# Fitting a nanobody to a SET domain

The target is a SET domain-containing protein-lysine N-methyltransferase from Bacteroidota, possibly just one domain of it. The site consists mostly of loops and helical segments, with many aromatic side chains.

Target sequence: MKFSLFNNKPPIIRQPAGLYLSASPIHGLGVFTTLAIKKRTLIEIAPFIQGSAEDYALLSPTMLHDYYFMVADKKAPIAIGLGFSSWYNHSCPANAIYTIHKKKMIIEIKAVRNIEAGEEITINYHGVF

Starting nanobody: EVQLLESGGGLVQPGGSLRLSCAASGFDIDDYDMSWVRQAPGKGPEWVSGIRMYVDITYYARSVKGRFTISRDNSKNTLYLQMNSLRAEDTAVYYCARIPGGKGTRFEMMPFDYRGQGTLVTVSS

This is the structural model for those sequences.
Amino acid sequence: MKFSLFNNKPPIIRQPAGLYLSASPIHGLGVFTTLAIKKRTLIEIAPFIQGSAEDYALLSPTMLHDYYFMVADKKAPIAIGLGFSSWYNHSCPANAIYTIHKKKMIIEIKAVRNIEAGEEITINYHGVF
Amino acid sequence: EVQLLESGGGLVQPGGSLRLSCAASGFDIDDYDMSWVRQAPGKGPEWVSGIRMYVDITYYARSVKGRFTISRDNSKNTLYLQMNSLRAEDTAVYYCARIPGGKGTRFEMMPFDYRGQGTLVTVSS
């Protein structure tokens, strides 16, 4: 226990630079950037809170289903993203991708193409469709 | 290798019942939201029913609510659709479909990554 805690330091989580929320032509509020972002740049590292199967059963029939992530983990099937991570609107094609790191308790957002200043940052949540 | 194999279709009279099965392989059916979709001759696909991963929360299209019941048996890795009070307009090829993990998405958006070859249901006098 004690030695493993020293070997697994939590990541330093910093507020993302240049991101802001604004009205989106896609849906409600969206995440935008004041700065140009190069392809493959790490846009955000966001913490998440895990939810249990019981939490999932209570939340999944509600509108909140649209604002969390599902993972293949029977004991903790949902990840409630903090920071901006739950605010990125869907697009196909999208200009960013997310990755969930369960051990670190973070969600990473990374550009998949160049993103211009003032552009909305979007993610494809529907897989290859 | 992910595979979905539907069975249980056939010819049935109006008011009859059928139970469709979907045997899944290459993944654990409990780890994914699962859905039934149908396609009538000459028409586009129509979402029919869905079931949430890990929990027994089910959803139905208005056209089938009260007549159809989706369920799964995790020990057999199989999804079911019990169809009662069948009508001629239920005639279609029925597909079992898997929804990829990730951000929450409503079943009606049909965000499938895999589907089977389908099983034909014909409701005729």
């Amino acid at each position: 226990m004690k030695f493993s805690l020293f070997n697994n330091k939590p990541p330093i989580i910093r507020q993302p630079a240049g991101l802001y929320l604004s009205a989106s032509p896609i849906h409600g509020l969206g995440v935008f950037t004041t700065l140009a972002i190069k392809k493959r740049t790490l846009i955000e590292i966001a913490p998440f809170i895990q939810g249990s199967a019981e939490d999932y059963a209570l939340l999944s029939p509600t509108m909140l289903h649209d604002y969390y992530f599902m993972v293949a983990d029977k004991k903790a099937p949902i990840a409630i993203g903090l920071g901006f991570s739950s605010w990125y609107n869907h697009s196909c094609p999208a200009n960013a991708i997310y990755t969930i790191h369960k051990k670190k308790m973070i969600i990473e957002i990374k550009a998949v193409r160049n993103i211009e200043a003032g552009e909305e940052i979007t993610i494809n949540y529907h897989g290859v469709f | 290798e992910v595979q979905l194999l539907e069975s249980g279709g056939g010819l049935v009279q109006p008011g009859g019942s059928l139970r469709l099965s979907c045997a899944a392989s290459g993944f654990d059916i409990d780890d994914y939201d699962m859905s039934w979709v149908r396609q009538a001759p000459g028409k586009g696909p129509e979402w029919v029913s869905g079931i949430r991963m890990y929990v027994d929360i089910t959803y139905y299209a208005r056209s089938v609510k009260g007549r159809f019941t989706i369920s799964r048996d995790n020990s057999k890795n199989t999804l079911y659709l019990q169809m009662n009070s069948l009508r001629a307009e239920d005639t279609a090829v029925y597909y079992c479909a898997r929804i990829p993990g990730g951000k929450g998405t409503r079943f009606e958006m049909m965000p499938f990554d895999y589907r089977g070859q389908g099983t034909l249901v014909t409701v005729s006098s």

All structures and binding changes here are computed, by a model that judges predicted interfaces, rather than measured. Residues are numbered sequentially along each chain, without an antibody scheme. Each candidate is made from, and compared with, the best design so far, called the reference.

## CDR2 and CDR3 along the site

What happens with M53A/T105R, one mutation in CDR2 and one in CDR3? The candidate ranks worse. In the reference, binder Met53 lies against target Tyr56 and Met70, and the backbone of binder Thr105 hydrogen-bonds to target His65. The candidate cannot be placed reliably, and either lost packing or the bulky arginine could be responsible.

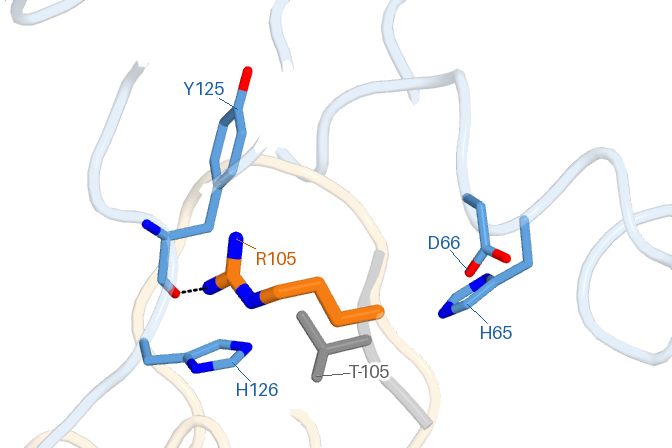
T105R, with the old side chain gray, the new one orange, and target His65, Asp66, Tyr125 and His126 blue. Dashes in these pictures mark polar contacts in a single prediction; the discussion ignores those that don't recur across predictions.

Does V55L, in CDR2, make a difference? It is predicted to boost binding and becomes the reference. Binder Val55 touches target Tyr56, whereas leucine, one carbon longer, also reaches Ala57 and probably covers this helix better. Hydrogen bonds appear elsewhere too, from the binder's Met53 backbone to target Tyr56 and from binder Lys103 to the target's Ser86 backbone.

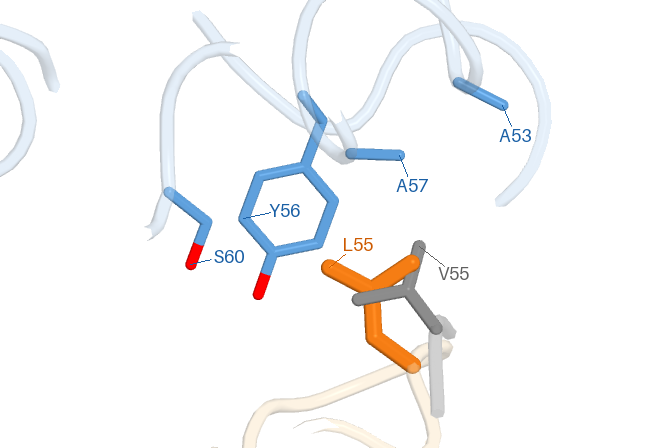
V55L beside target Tyr56, Ala57 and Ser60.

How does P111Y fare in CDR3? It ranks about the same, so proline stays. Binder Pro111 grazes target His126 and Gly127, while tyrosine rests more fully on His126. That gain may be offset in CDR1, where binder Asp31 and Asp33 lose contact with target Ala72 and Met70, respectively.

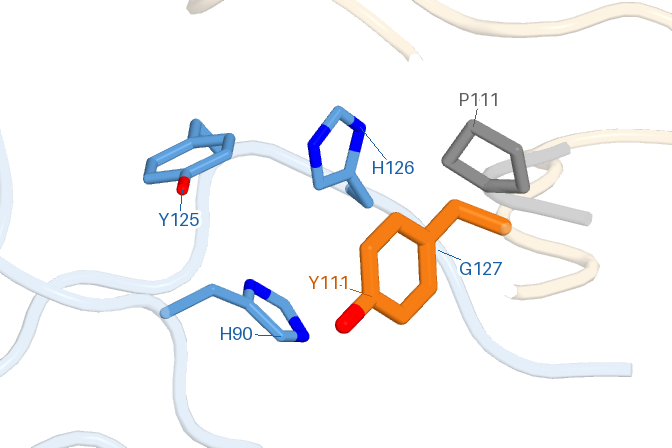
P111Y beside target Tyr125, His126 and Gly127.

What about I57W/D113M, in CDR2 and CDR3? The predicted effect is strongly negative. Binder Ile57 only brushes target Ala57 and Pro61, as binder Asp113 does target Val128. Such light contacts do not explain the loss, and no dependable structure shows which mutation matters.

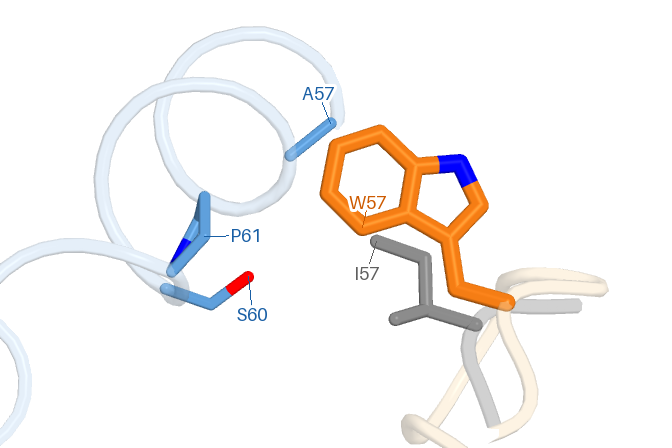
I57W beside target Ala57, Ser60 and Pro61.

## The tyrosines of CDR2

Can one ring replace another in Y59H? This candidate ranks far worse and has no reliable pose. Binder Tyr59 merely skims target Ser60 and Pro61 in the reference, so the contacts leave it unclear why a smaller, more polar ring costs so much.

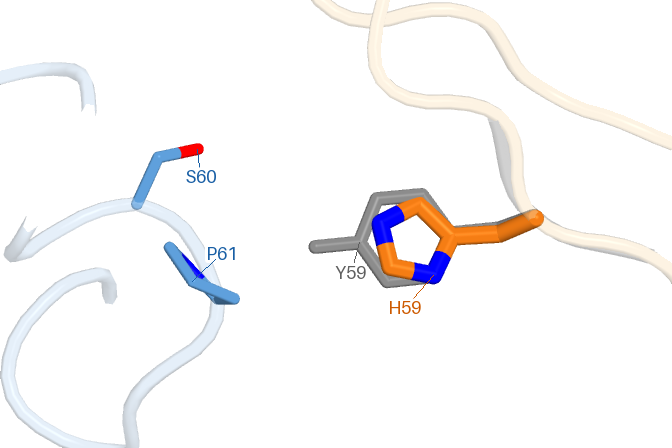
Y59H laid onto the reference pose, near target Ser60 and Pro61.

What if a ring gives way to a short, branched side chain, as in Y54V? The mutation is predicted to be very harmful. Binder Tyr54 nestles among target Tyr56, Ala72, Asp73, Lys74 and Pro77, and hydrogen-bonds to the Asp73 backbone. Valine's placement is uncertain, but it has no side-chain group for that bond and is probably too short to span the loop.

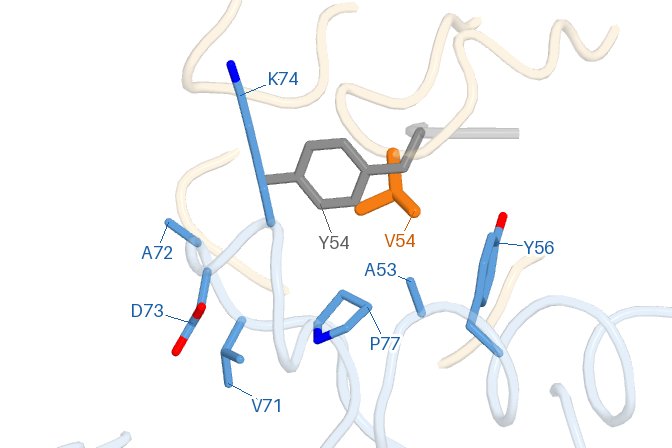
Y54V among target Tyr56, Ala72, Asp73, Lys74 and Pro77.

Where does M53A/Y54F land, with a ring still at position 54? Predicted binding diminishes sharply, and no clear pose emerges. Alanine lacks the reach that brings binder Met53 to target Tyr56, Met70 and Pro77, and phenylalanine lacks a hydroxyl to offer target Asp73. This pair alone cannot apportion the loss.

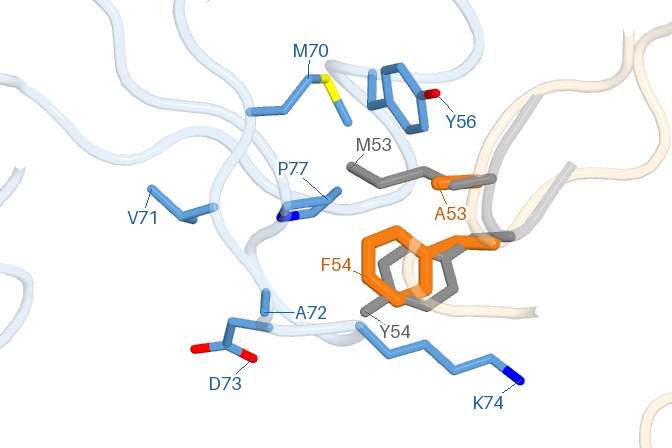
M53A/Y54F beside target Tyr56, Met70, Asp73 and Pro77.

## Around the target's Tyr68 to Met70

What does an acidic side chain do in CDR3, with G104E? It ranks worse. Binder Gly104 forms a backbone-to-backbone hydrogen bond with target Tyr68. So close an approach may leave little room for glutamate, or need glycine's flexibility, though the candidate's structure is too uncertain to tell.

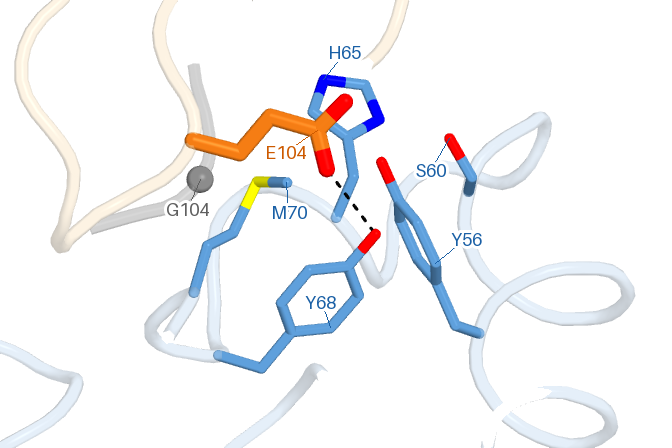
G104E near target His65, Tyr68 and Met70.

And if CDR2 gives up a side chain, with M53G? The predicted effect is large and negative, with no trustworthy pose. Glycine offers nothing to replace methionine against target Tyr56, Met70 and Pro77. It may also loosen the binder backbone that hydrogen-bonds to Tyr56.

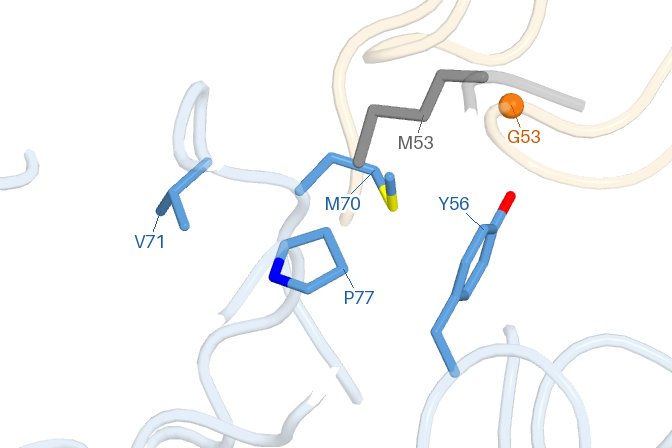
M53G beside target Tyr56, Met70, Val71 and Pro77.

How does Y54D/K103Y, taking a ring from CDR2 and adding one to CDR3, compare? It ranks far worse and cannot be positioned with confidence. Binder Lys103 lies along target Tyr67, Phe69, Ser86 and Tyr125, hydrogen-bonding to the Ser86 backbone and, through its own backbone, to target Tyr98. A rigid ring may fit poorly where slender lysine sits, but aspartate also gives up the broad surface of binder Tyr54, so either mutation could be at fault.

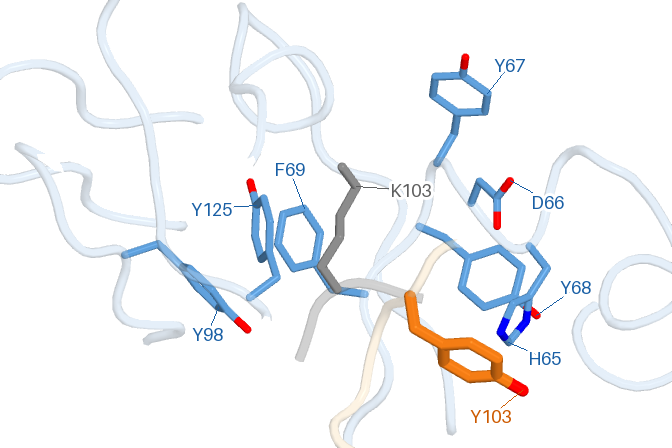
K103Y laid onto the reference pose, among target Tyr67, Phe69, Tyr98 and Tyr125.

What does M53A do alone? It is predicted to be harmful, though less so than glycine. Its pose is unresolved, but alanine plausibly keeps the backbone steadier while still losing most of the packing against target Tyr56, Met70 and Pro77. The larger drop for M53A/Y54F suggests that the hydroxyl of binder Tyr54 matters too, at least alongside alanine.

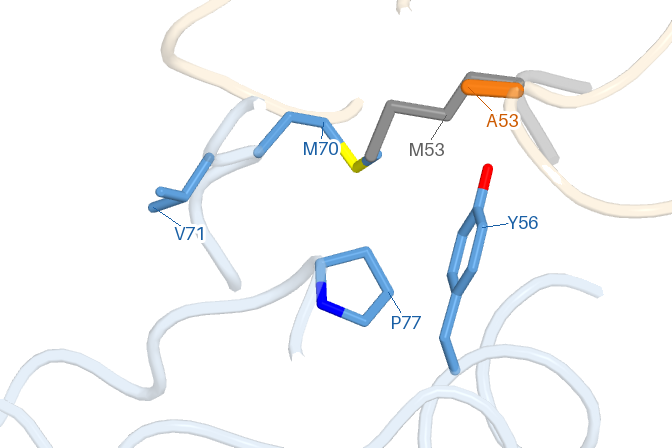
M53A beside target Tyr56, Met70, Val71 and Pro77.

Would a larger side chain, M53Y, suit that spot? It ranks far below the reference and yields no convincing pose. Since both smaller and bulkier replacements lose, the space between target Tyr56, Met70 and Pro77 seems to favor methionine's flexible, nonpolar chain.

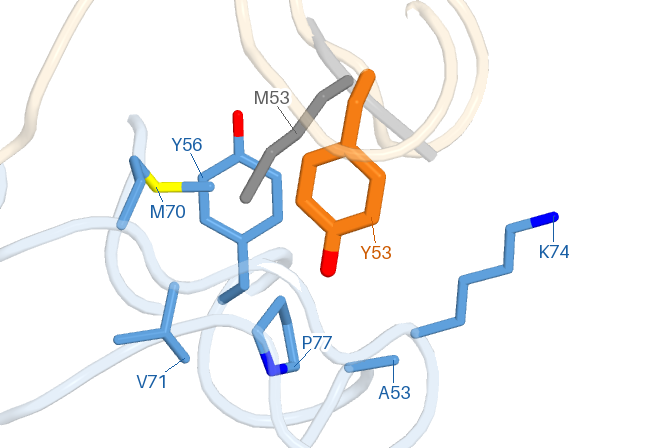
M53Y among target Tyr56, Met70, Lys74 and Pro77.

## The flanks of the site

What follows from A97G/D113S, at the two ends of CDR3? The pair is predicted to diminish binding. Binder Ala97 and Asp113 make only glancing contact with target Phe129 and Val128, respectively. The loop's base may become less well supported, but without a firm structure that is conjecture.

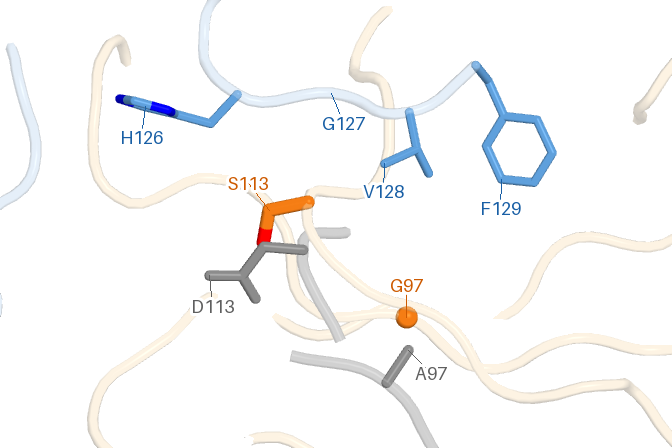
A97G/D113S near target His126, Gly127, Val128 and Phe129.

How does CDR2 take R52N/Y54F? This candidate ranks much worse, and its placement is unclear. Binder Arg52 hydrogen-bonds to target Ser60 and His65 and leans on the latter. Asparagine may fall short of both, while phenylalanine cannot make tyrosine's bond to target Asp73. Neither mutation is tested alone.

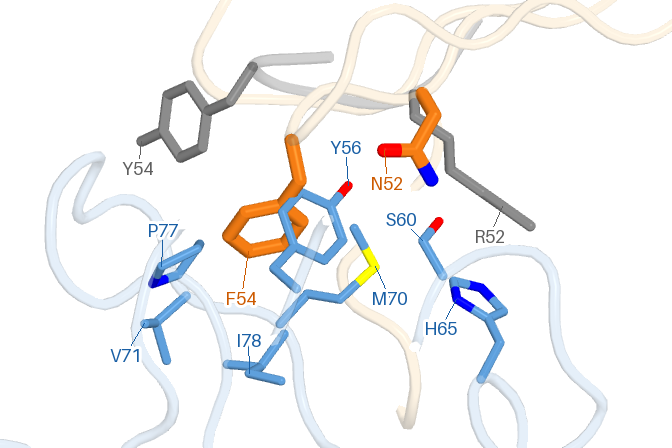
R52N/Y54F laid onto the reference pose, near target Tyr56, Ser60, His65 and Pro77.

## The middle of CDR3

What comes of G101L/M109H? The pair ranks far better and is carried into the new reference. Binder Gly101 hardly meets target Met70 and Tyr98, whereas leucine settles against Met70, Val71 and Ala72, a nonpolar stretch suited to its hydrocarbon chain. Binder position 109 trades a faint contact with target His126 for one with Val128. Elsewhere, binder Arg106 gains contact with target Asp66, and binder Met53 loses target Pro77. Leucine's packing is a plausible contributor, but the two mutations are not separated.

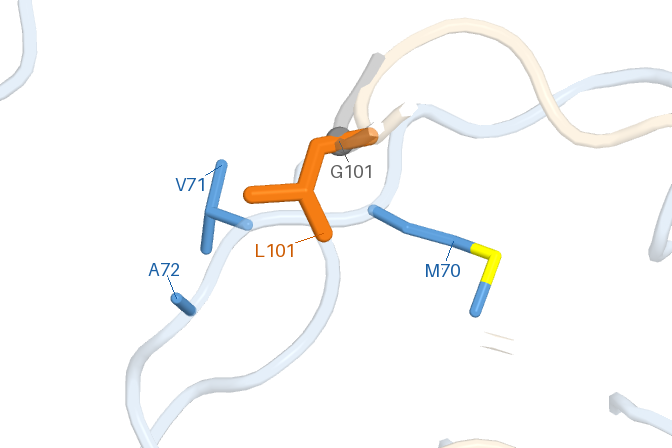
G101L beside target Met70, Val71 and Ala72.

What if that side chain grows further, with L101F? The predicted effect is strongly negative, so leucine stays. Phenylalanine keeps target Met70 and Ala72 but misses Val71. Binder Asp33 also loses target Met70, and the binder's Lys103 backbone loses its hydrogen bond to target Tyr98, suggesting that the flat ring disturbs its surroundings.

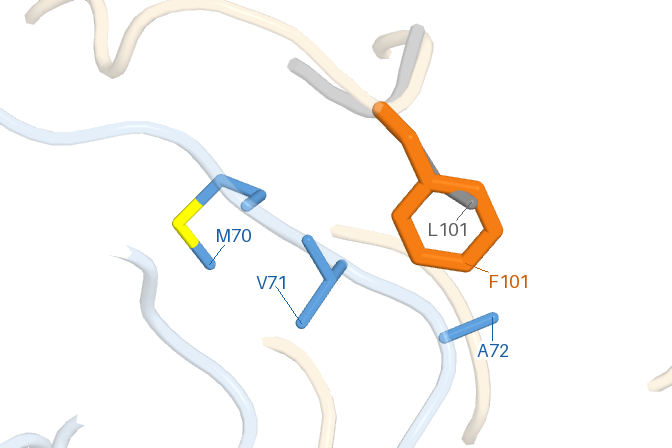
L101F beside target Met70, Val71 and Ala72.

## The whole interface

The best design carries V55L/G101L/M109H and ranks far better than the start. Its interface is predicted with moderate confidence.

Final nanobody: EVQLLESGGGLVQPGGSLRLSCAASGFDIDDYDMSWVRQAPGKGPEWVSGIRMYLDITYYARSVKGRFTISRDNSKNTLYLQMNSLRAEDTAVYYCARIPLGKGTRFEHMPFDYRGQGTLVTVSS

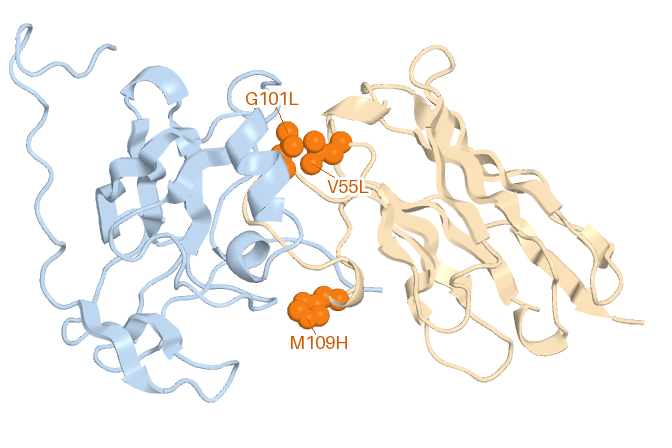
The final complex, with the target pale blue, the binder pale orange and the side chains of V55L/G101L/M109H as orange spheres.

In the binder's CDR2, the predictions favor flexible Met53 against target Tyr56 and Met70, Tyr54 with its ring and hydroxyl at the loop around target Asp73, and Leu55 on the helix at target Tyr56 and Ala57. They also favor keeping binder Tyr59 and, less certainly, the long hydrogen-bond donor Arg52.

In CDR3, they favor leucine over phenylalanine at 101 and glycine at 104, which joins binder Gly102 in pairing with the target backbone. Binder Lys103 lies among target aromatic rings, though it is only changed as part of a pair. The final model also has two untested features: a salt bridge from binder Arg106 to target Asp66, and binder Phe112 and framework residues surrounding target Phe129.

The predictions argue against shrinking binder Met53 or Tyr54, putting an aromatic ring at 53 or 101, adding an acidic side chain at 104, or assuming that a residue with light contacts is free to change.